# A nanobody on the helix and strand edge of a Bacillaceae acylphosphatase

The starting design was a 125-residue nanobody that laid all three CDR loops against one side of its target, an acylphosphatase from Bacillaceae. Structures and effects on binding alike came from computational prediction, and none was measured.

Target sequence: MRIHGIIHGRVQGVGFRFSAKQYAVKHNLCGWVKNKLDGTVEIEVEGKKSEMDSFLSELKRGFHPAIKVTDMILTPLDKEVGYQEFHIKH

Starting nanobody: QVQLQESGGGLVQAGGSLRLSCAASGRTSNLILMGWFRQAPGKEREFVAAITKFLGLTKYVDSVKGRFTISRDNSKNTVYLEMNSLKPEDTAVYYCGAQPTVRIRPGLEVRFAYWGQGTQVTVSS

Numbering runs sequentially along each chain, without an antibody scheme. CDR3 followed a target strand, with backbone hydrogen bonds from nanobody Val102 to target Leu74 and from nanobody Ile104 to target Met72. Between them, Arg103 formed a salt bridge with target Asp71. In CDR2, Phe54 and Leu55 rested on the target helix that carries Lys49 through Lys60. CDR1 covered the end of the strand and the loop beyond, where its Arg27, Ser29 and Asn30 converged on target Asp78.

Every mutation below was in the nanobody, and each design was compared with its parent, the best design up to that point.

## Along the strand to Asp78

The first design changed Thr101 to Val in CDR3, and predicted binding was sharply reduced. Threonine had hydrogen-bonded to target Thr75. Valine has nearly the same shape but no hydroxyl, and the model could no longer place the nanobody reliably. The lost bond may have mattered in this parent, though that would not make it a general requirement.

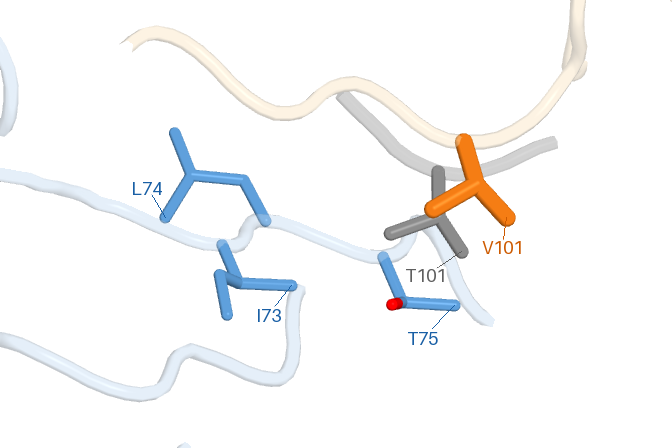
Thr101 to Val beside target Ile73, Leu74 and Thr75, with the old side chain gray, the new one orange and target residues blue. The close-ups each come from a single predicted structure, whose polar contacts are dashed; the discussion ignores those that don't recur across predictions.

Mutating Ile32 to Gln in CDR1 left predicted affinity about where it was. Isoleucine had lain against target Leu74 and Pro76. Glutamine kept only the proline, which nanobody Phe54 now reached too. The position seemed able to accept a polar residue, but the parent was retained.

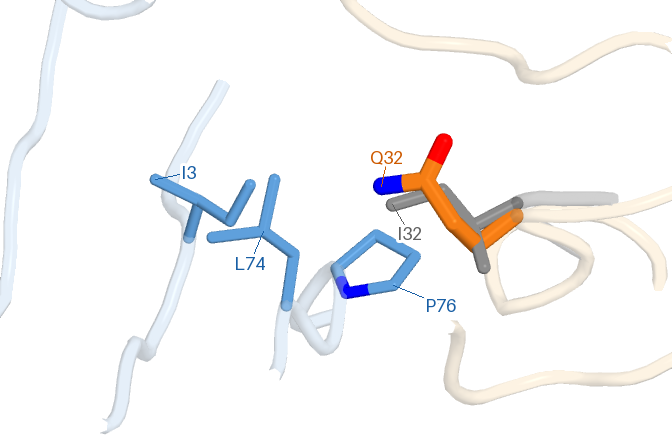
Ile32 to Gln with target Ile3, Leu74 and Pro76.

Leu55 to Arg was paired with Thr101 to Ile, and the modelled interface deteriorated badly. Leu55 had covered target Asp53, Leu56 and Ser57, with a backbone hydrogen bond to Asp53, while Thr101 had bonded to target Thr75. No dependable binding mode emerged. A long, charged arginine may fit poorly against the helix, but the two mutations could not be separated here.

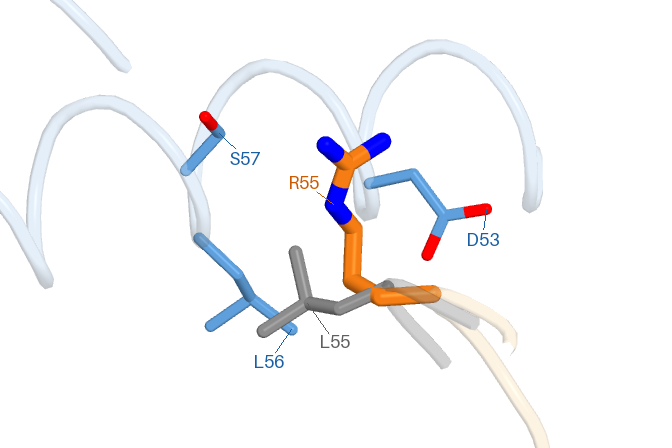
Leu55 to Arg, overlaid on the parent's pose, with target Asp53, Leu56 and Ser57.

With Asn30 changed to Thr in CDR1, predicted affinity rose. Asparagine had touched target Pro76 and hydrogen-bonded to Asp78. Threonine simply nestled against Asp78, and nanobody Phe54 gained contact with target Asp53. Since a hydrogen bond was given up, the benefit may have come from the shorter, branched side chain letting the loops settle better. This design became the parent.

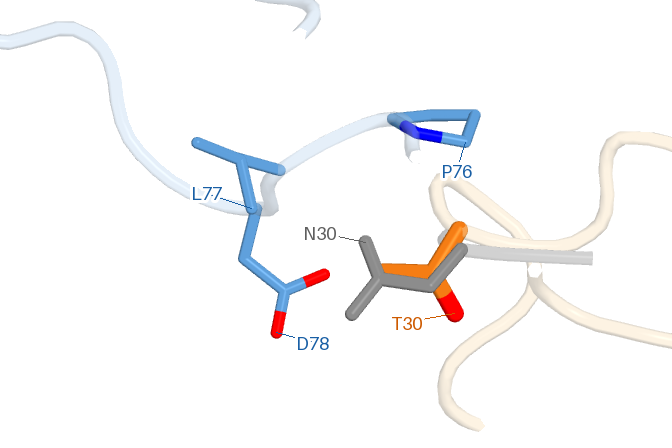
Asn30 to Thr with target Pro76, Leu77 and Asp78.

## The helix face and CDR3

Changing Phe54 to Arg together with Leu55 to Val greatly reduced predicted binding. Phe54 had occupied a largely hydrophobic patch formed by target Met1, Ile3, Lys49, Met52, Asp53 and Leu56, with Leu55 alongside on the helix. The variant's placement was too uncertain to give new contacts. Burying a positive charge near Lys49 could be costly, and valine has less reach than leucine, so either might have contributed.

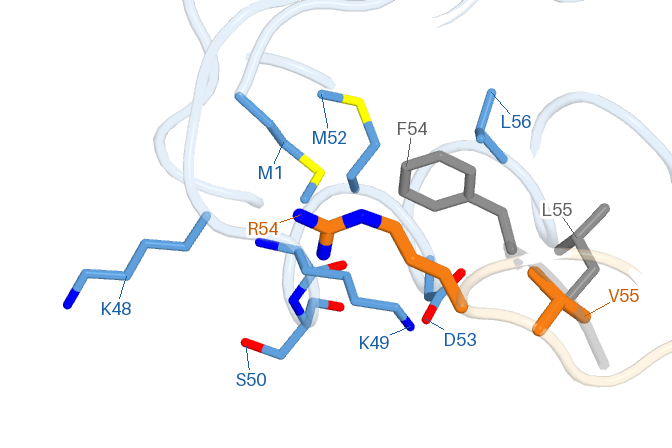
Phe54 to Arg and Leu55 to Val, overlaid on the parent's pose, with target residues including Met1, Lys49, Met52, Asp53 and Leu56.

Next came Phe54 to Met with Arg105 to Gly, and predicted affinity rose substantially. Methionine occupied much the same patch as phenylalanine, apart from target Ile3. Arg105 had formed a salt bridge with target Asp71, whereas glycine only brushed Thr70 and Asp71. Nanobody Leu55 also picked up contact with target Asp53, and Ile104 with target Met72.

Flexible methionine may have moulded to the patch better than a rigid ring, or glycine may have let CDR3 lie closer to the strand. Neither was tested alone, so the credit belonged to the pair, and both were carried forward.

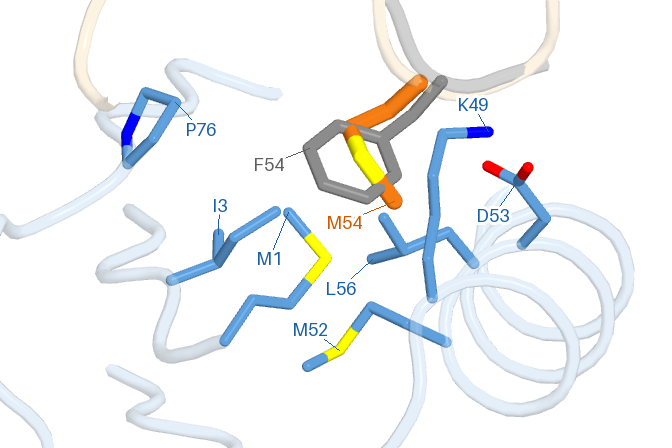
Phe54 to Met with target Met1, Ile3, Lys49, Met52, Asp53, Leu56 and Pro76.

Ile104 to Trp, combined with Gly105 to Gln, caused a steep fall in predicted affinity. Ile104 had rested against target Lys60 and Met72 while bonding to the Met72 backbone, and Gly105 had made only glancing contact. The model found no convincing arrangement for the variant. Both mutations added bulk, which could have crowded CDR3 away from the strand.

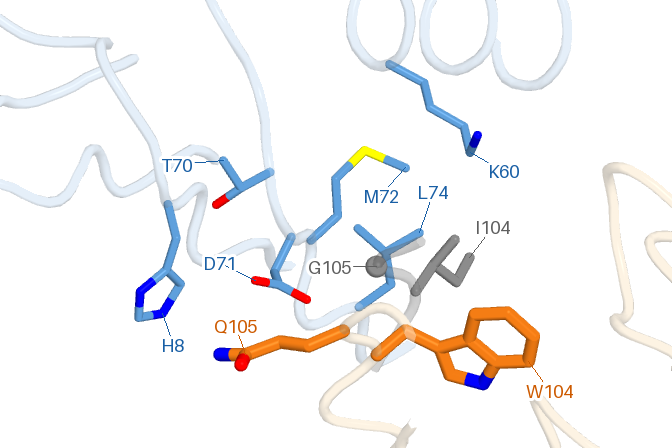
Ile104 to Trp and Gly105 to Gln, overlaid on the parent's pose, with target residues including Lys60, Asp71, Met72 and Leu74.

The modelled interface became much worse when Met54 went to Ser and Leu55 to Asn. These residues had covered the target from Met1 and Met52 across to Leu56 and Ser57, and the variant could not be docked with any certainty. Two polar side chains, one of them very short, probably buried too little of that surface, although their separate effects were unknown.

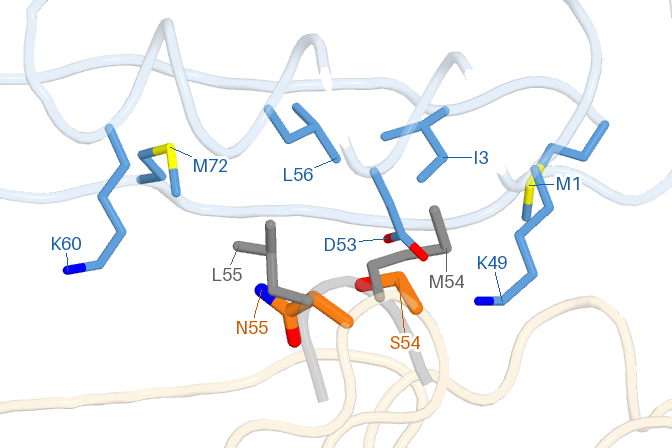
Met54 to Ser and Leu55 to Asn, overlaid on the parent's pose, with target residues including Met1, Ile3, Lys49, Asp53 and Leu56.

Replacing Pro100 with Thr in CDR3 improved predicted binding. Both residues only skimmed target Leu74, Thr75 and Pro76. Elsewhere, nanobody Thr30 lost contact with target Leu77, and Leu55 with target Asp53, so the contacts did not explain the gain. Removing the proline ring may have relaxed the backbone leading into the strand pairing. Thr100 was kept in the new parent.

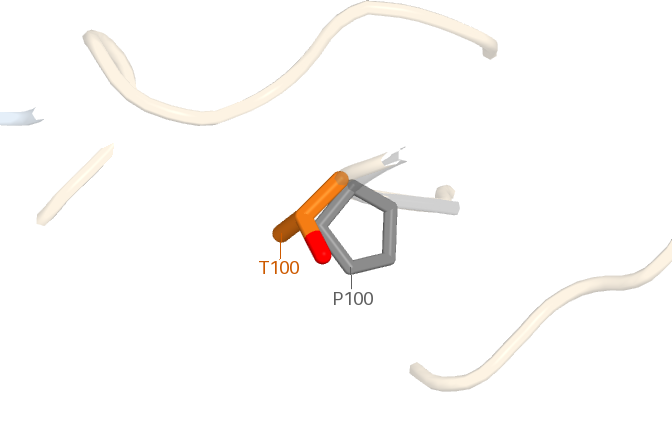
Pro100 to Thr, with no target residue close enough to be drawn.

## CDR1, CDR2 and their neighbours

Swapping Arg27 for Lys in CDR1 made no real difference to predicted binding. Arginine's salt bridge with target Asp78 gave way to a simple contact, and the nanobody's framework Arg72 came near the like-charged target Lys49. Lysine preserved a positive charge by the aspartate, which may have been enough. The parent kept its arginine.

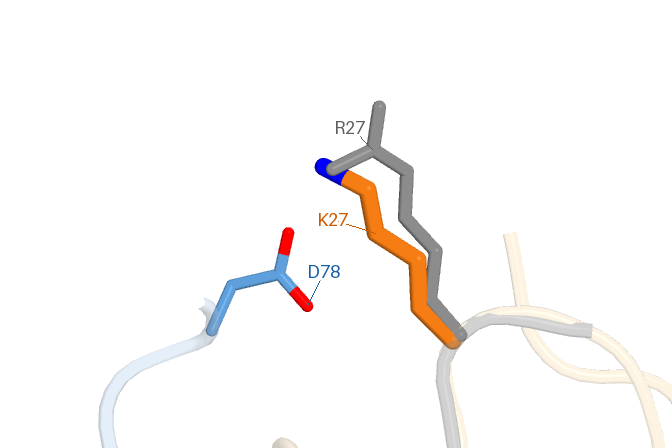
Arg27 to Lys with target Asp78.

Predicted affinity also held steady when Lys53 in CDR2 became Arg, and the mutation was not adopted. Both residues made a backbone hydrogen bond with target Lys49, so exchanging one long, basic side chain for another apparently disturbed little.

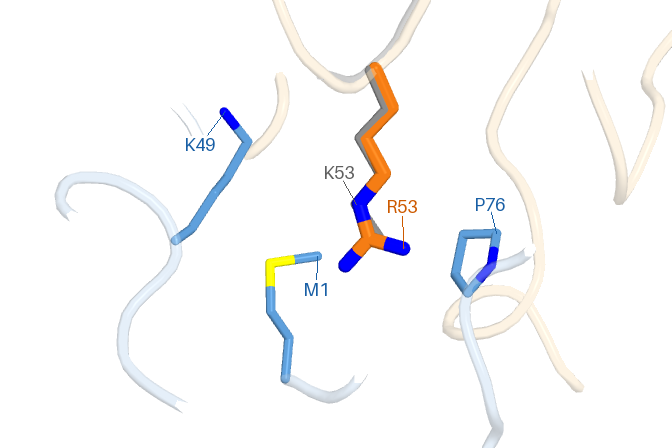
Lys53 to Arg with target Met1, Lys49 and Pro76.

A design with Leu31 to Val and Thr101 to Tyr left the modelled interface about as good as the parent's. Valine, like leucine, just grazed target Pro76. Thr101 had by now been hydrogen-bonding to both target Thr75 and the Leu74 backbone, while tyrosine made only light contact with Ile73, Leu74 and Thr75. Those bonds thus appeared dispensable here, unless valine compensated. Neither mutation was kept.

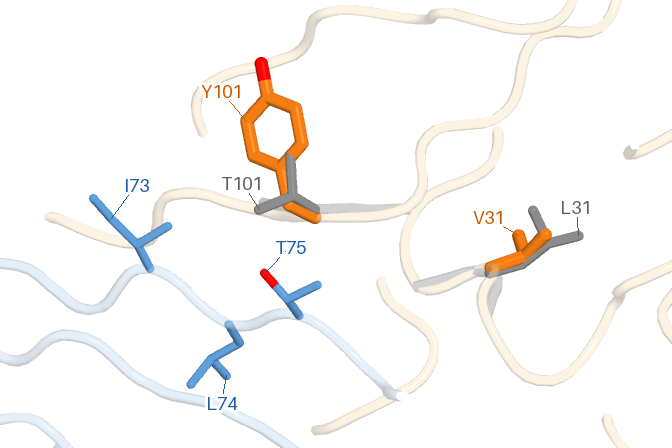
Thr101 to Tyr and Leu31 to Val, with target Ile73, Leu74 and Thr75.

Taking Leu31 to Ala reduced predicted binding by a wide margin. The faint contact with target Pro76 disappeared, but the larger changes lay elsewhere. Nanobody Arg27 and Thr30 both let go of target Asp78, and Lys53 lost its bond to target Lys49, although Leu55 regained target Asp53. Leu31 probably supported the loops from within, a job valine could apparently do and alanine was too small for.

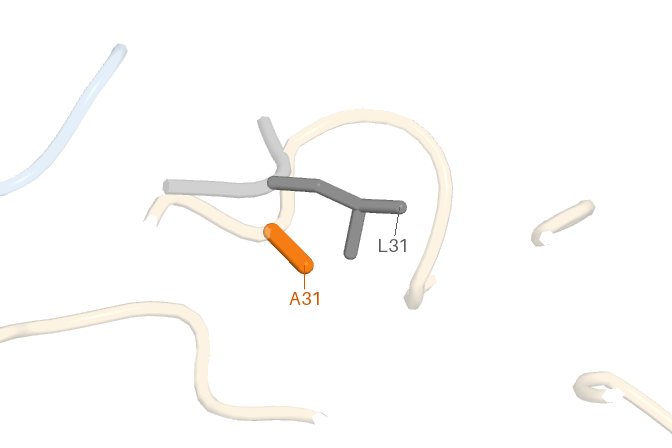
Leu31 to Ala, with no target residue near enough to be shown.

For Leu55 to Phe, predicted affinity fell. The ring still touched target Leu56 and Ser57 and extended to Met72, but the backbone hydrogen bond to Asp53 was gone. Nanobody Met54 lost target Lys49 and Leu56, and Ile104 lost its side-chain contact with target Met72. The larger residue seemed to gain ground at its neighbours' expense, suggesting that fit mattered as well as hydrophobicity.

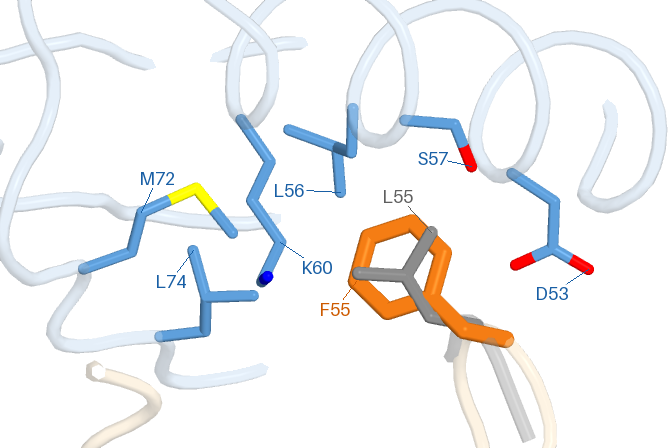
Leu55 to Phe with target Asp53, Leu56, Ser57, Lys60, Met72 and Leu74.

The modelled interface deteriorated when Arg27 became Phe. The salt bridge with target Asp78 vanished, and phenylalanine found no lasting contact to replace it. Contact with target Asp53 also passed from nanobody Met54 to Leu55. Given that lysine had been tolerated, this position likely benefited from a positive side chain able to reach the aspartate.

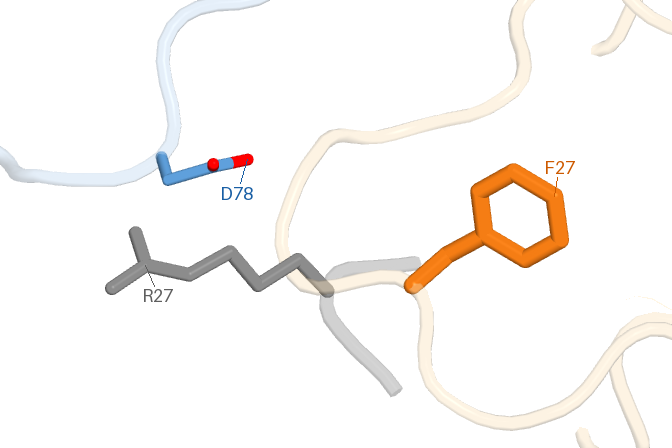
Arg27 to Phe with target Asp78.

Lys53 to Leu left predicted binding essentially unchanged, and the parent stayed. The backbone hydrogen bond with target Lys49 faded to a slight touch. Nanobody Leu57 gained contact with target Lys60, while Ile32, Met54 and Ile104 lost side-chain contacts with target Leu74, Ile3 and Met72, respectively. With both arginine and leucine accepted, position 53 did not seem to need a charge.

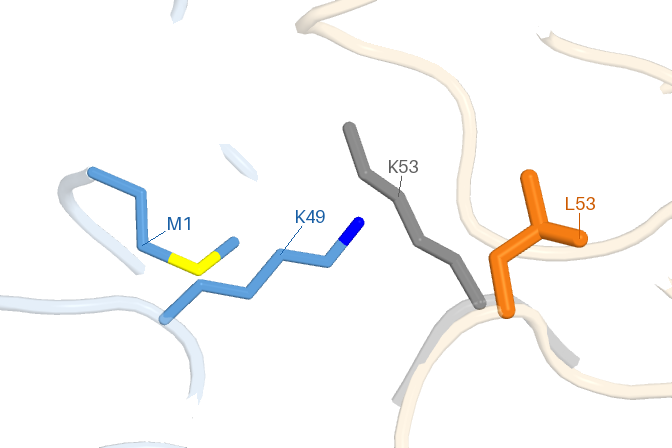
Lys53 to Leu with target Met1 and Lys49.

## CDR3 on the strand edge

Mutating Ile104 to Arg lowered predicted affinity drastically. Isoleucine had sat between target Lys60 and Met72, and with arginine the model settled on no trustworthy complex. The longer side chain may have been hard to accommodate, and its positive charge next to Lys60 could have added repulsion.

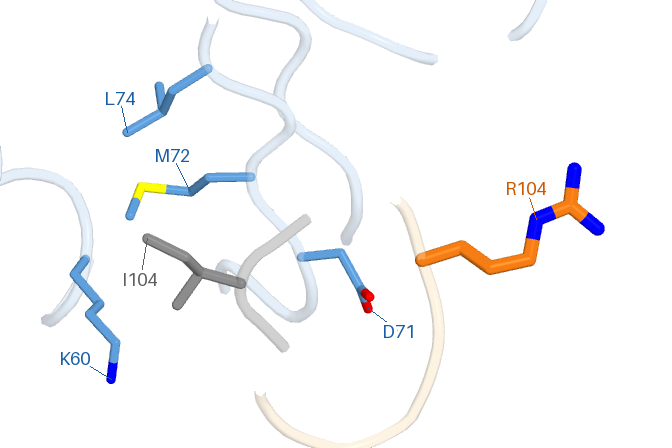
Ile104 to Arg, overlaid on the parent's pose, with target Lys60, Asp71, Met72 and Leu74.

Ile104 to Trp, this time alone, greatly reduced predicted binding. The backbone hydrogen bond with target Met72 survived, but the side chain left Lys60 and lay against Met72 and Leu74. Target Asp53 touched nanobody Leu55 in place of Met54, and framework Arg72 approached target Lys49, a like charge. The bulky ring probably shifted the nanobody's seating, and it could have accounted for the earlier loss seen alongside Gln105.

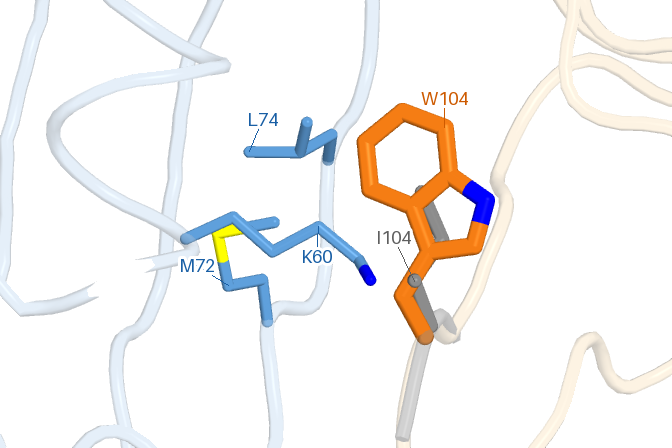
Ile104 to Trp with target Lys60, Met72 and Leu74.

With Thr101 changed to Ile alone, predicted binding was about the same, and the mutation was not taken up. The hydrogen bonds to target Leu74 and Thr75 were replaced by contact with Ile73, and nanobody Leu55 regained target Asp53. This contrasted with valine in the starting design. The improved parent may have depended less on threonine, or isoleucine's extra reach may have compensated, but the designs did not distinguish these explanations.

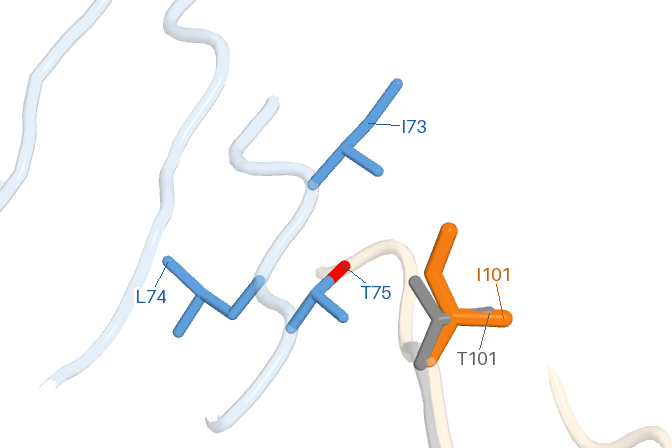
Thr101 to Ile with target Ile73, Leu74 and Thr75.

## The resulting complex

The best design overall carried Asn30 to Thr, Phe54 to Met, Pro100 to Thr and Arg105 to Gly. Its predicted binding was far better than that of the starting nanobody, and its interface was modelled with confidence.

Final nanobody: QVQLQESGGGLVQAGGSLRLSCAASGRTSTLILMGWFRQAPGKEREFVAAITKMLGLTKYVDSVKGRFTISRDNSKNTVYLEMNSLKPEDTAVYYCGAQTTVRIGPGLEVRFAYWGQGTQVTVSS

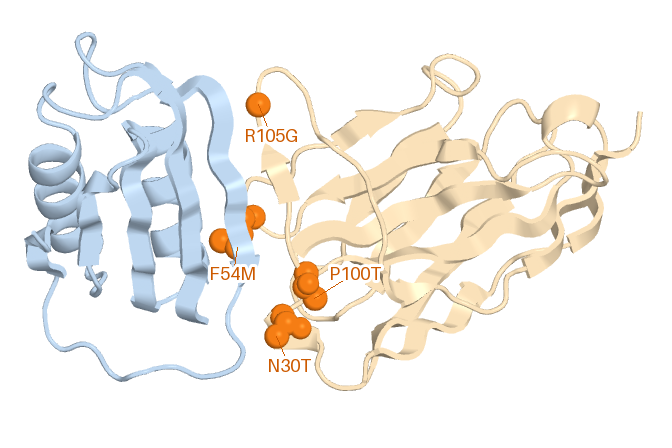
The whole final complex, with the target pale blue, the nanobody pale orange and the side chains that differ from the start as orange spheres.

## What this target wants from a binder

The predictions favored well-fitted hydrophobic side chains at nanobody positions 54, 55 and 104. Methionine at 54 covered the patch around target Met1, Ile3, Met52 and Leu56, leucine at 55 lay along the helix, and isoleucine at 104 met target Lys60 and Met72. Larger replacements at 55 and 104 were disfavored, as were the double mutants that put charged or polar residues at 54 or 55.

Along the strand, the favored design kept backbone hydrogen bonds from Val102 and Ile104 to target Leu74 and Met72, plus the Arg103 salt bridge to target Asp71, though positions 102 and 103 were never varied. Threonine was preferred to proline at 100, and glycine at 105 was favored in combination with Met54. In CDR1, the predictions favored a positive residue at 27 and threonine at 30 facing target Asp78. Positions 32 and 53 were more forgiving, as was 101 in the improved parent.

The main things to avoid, by these predictions, were extra bulk or positive charge at 104, loss of hydrophobic cover on the helix, and shrinking position 31 to alanine, since that side chain appeared to support the interface while hardly meeting the target itself.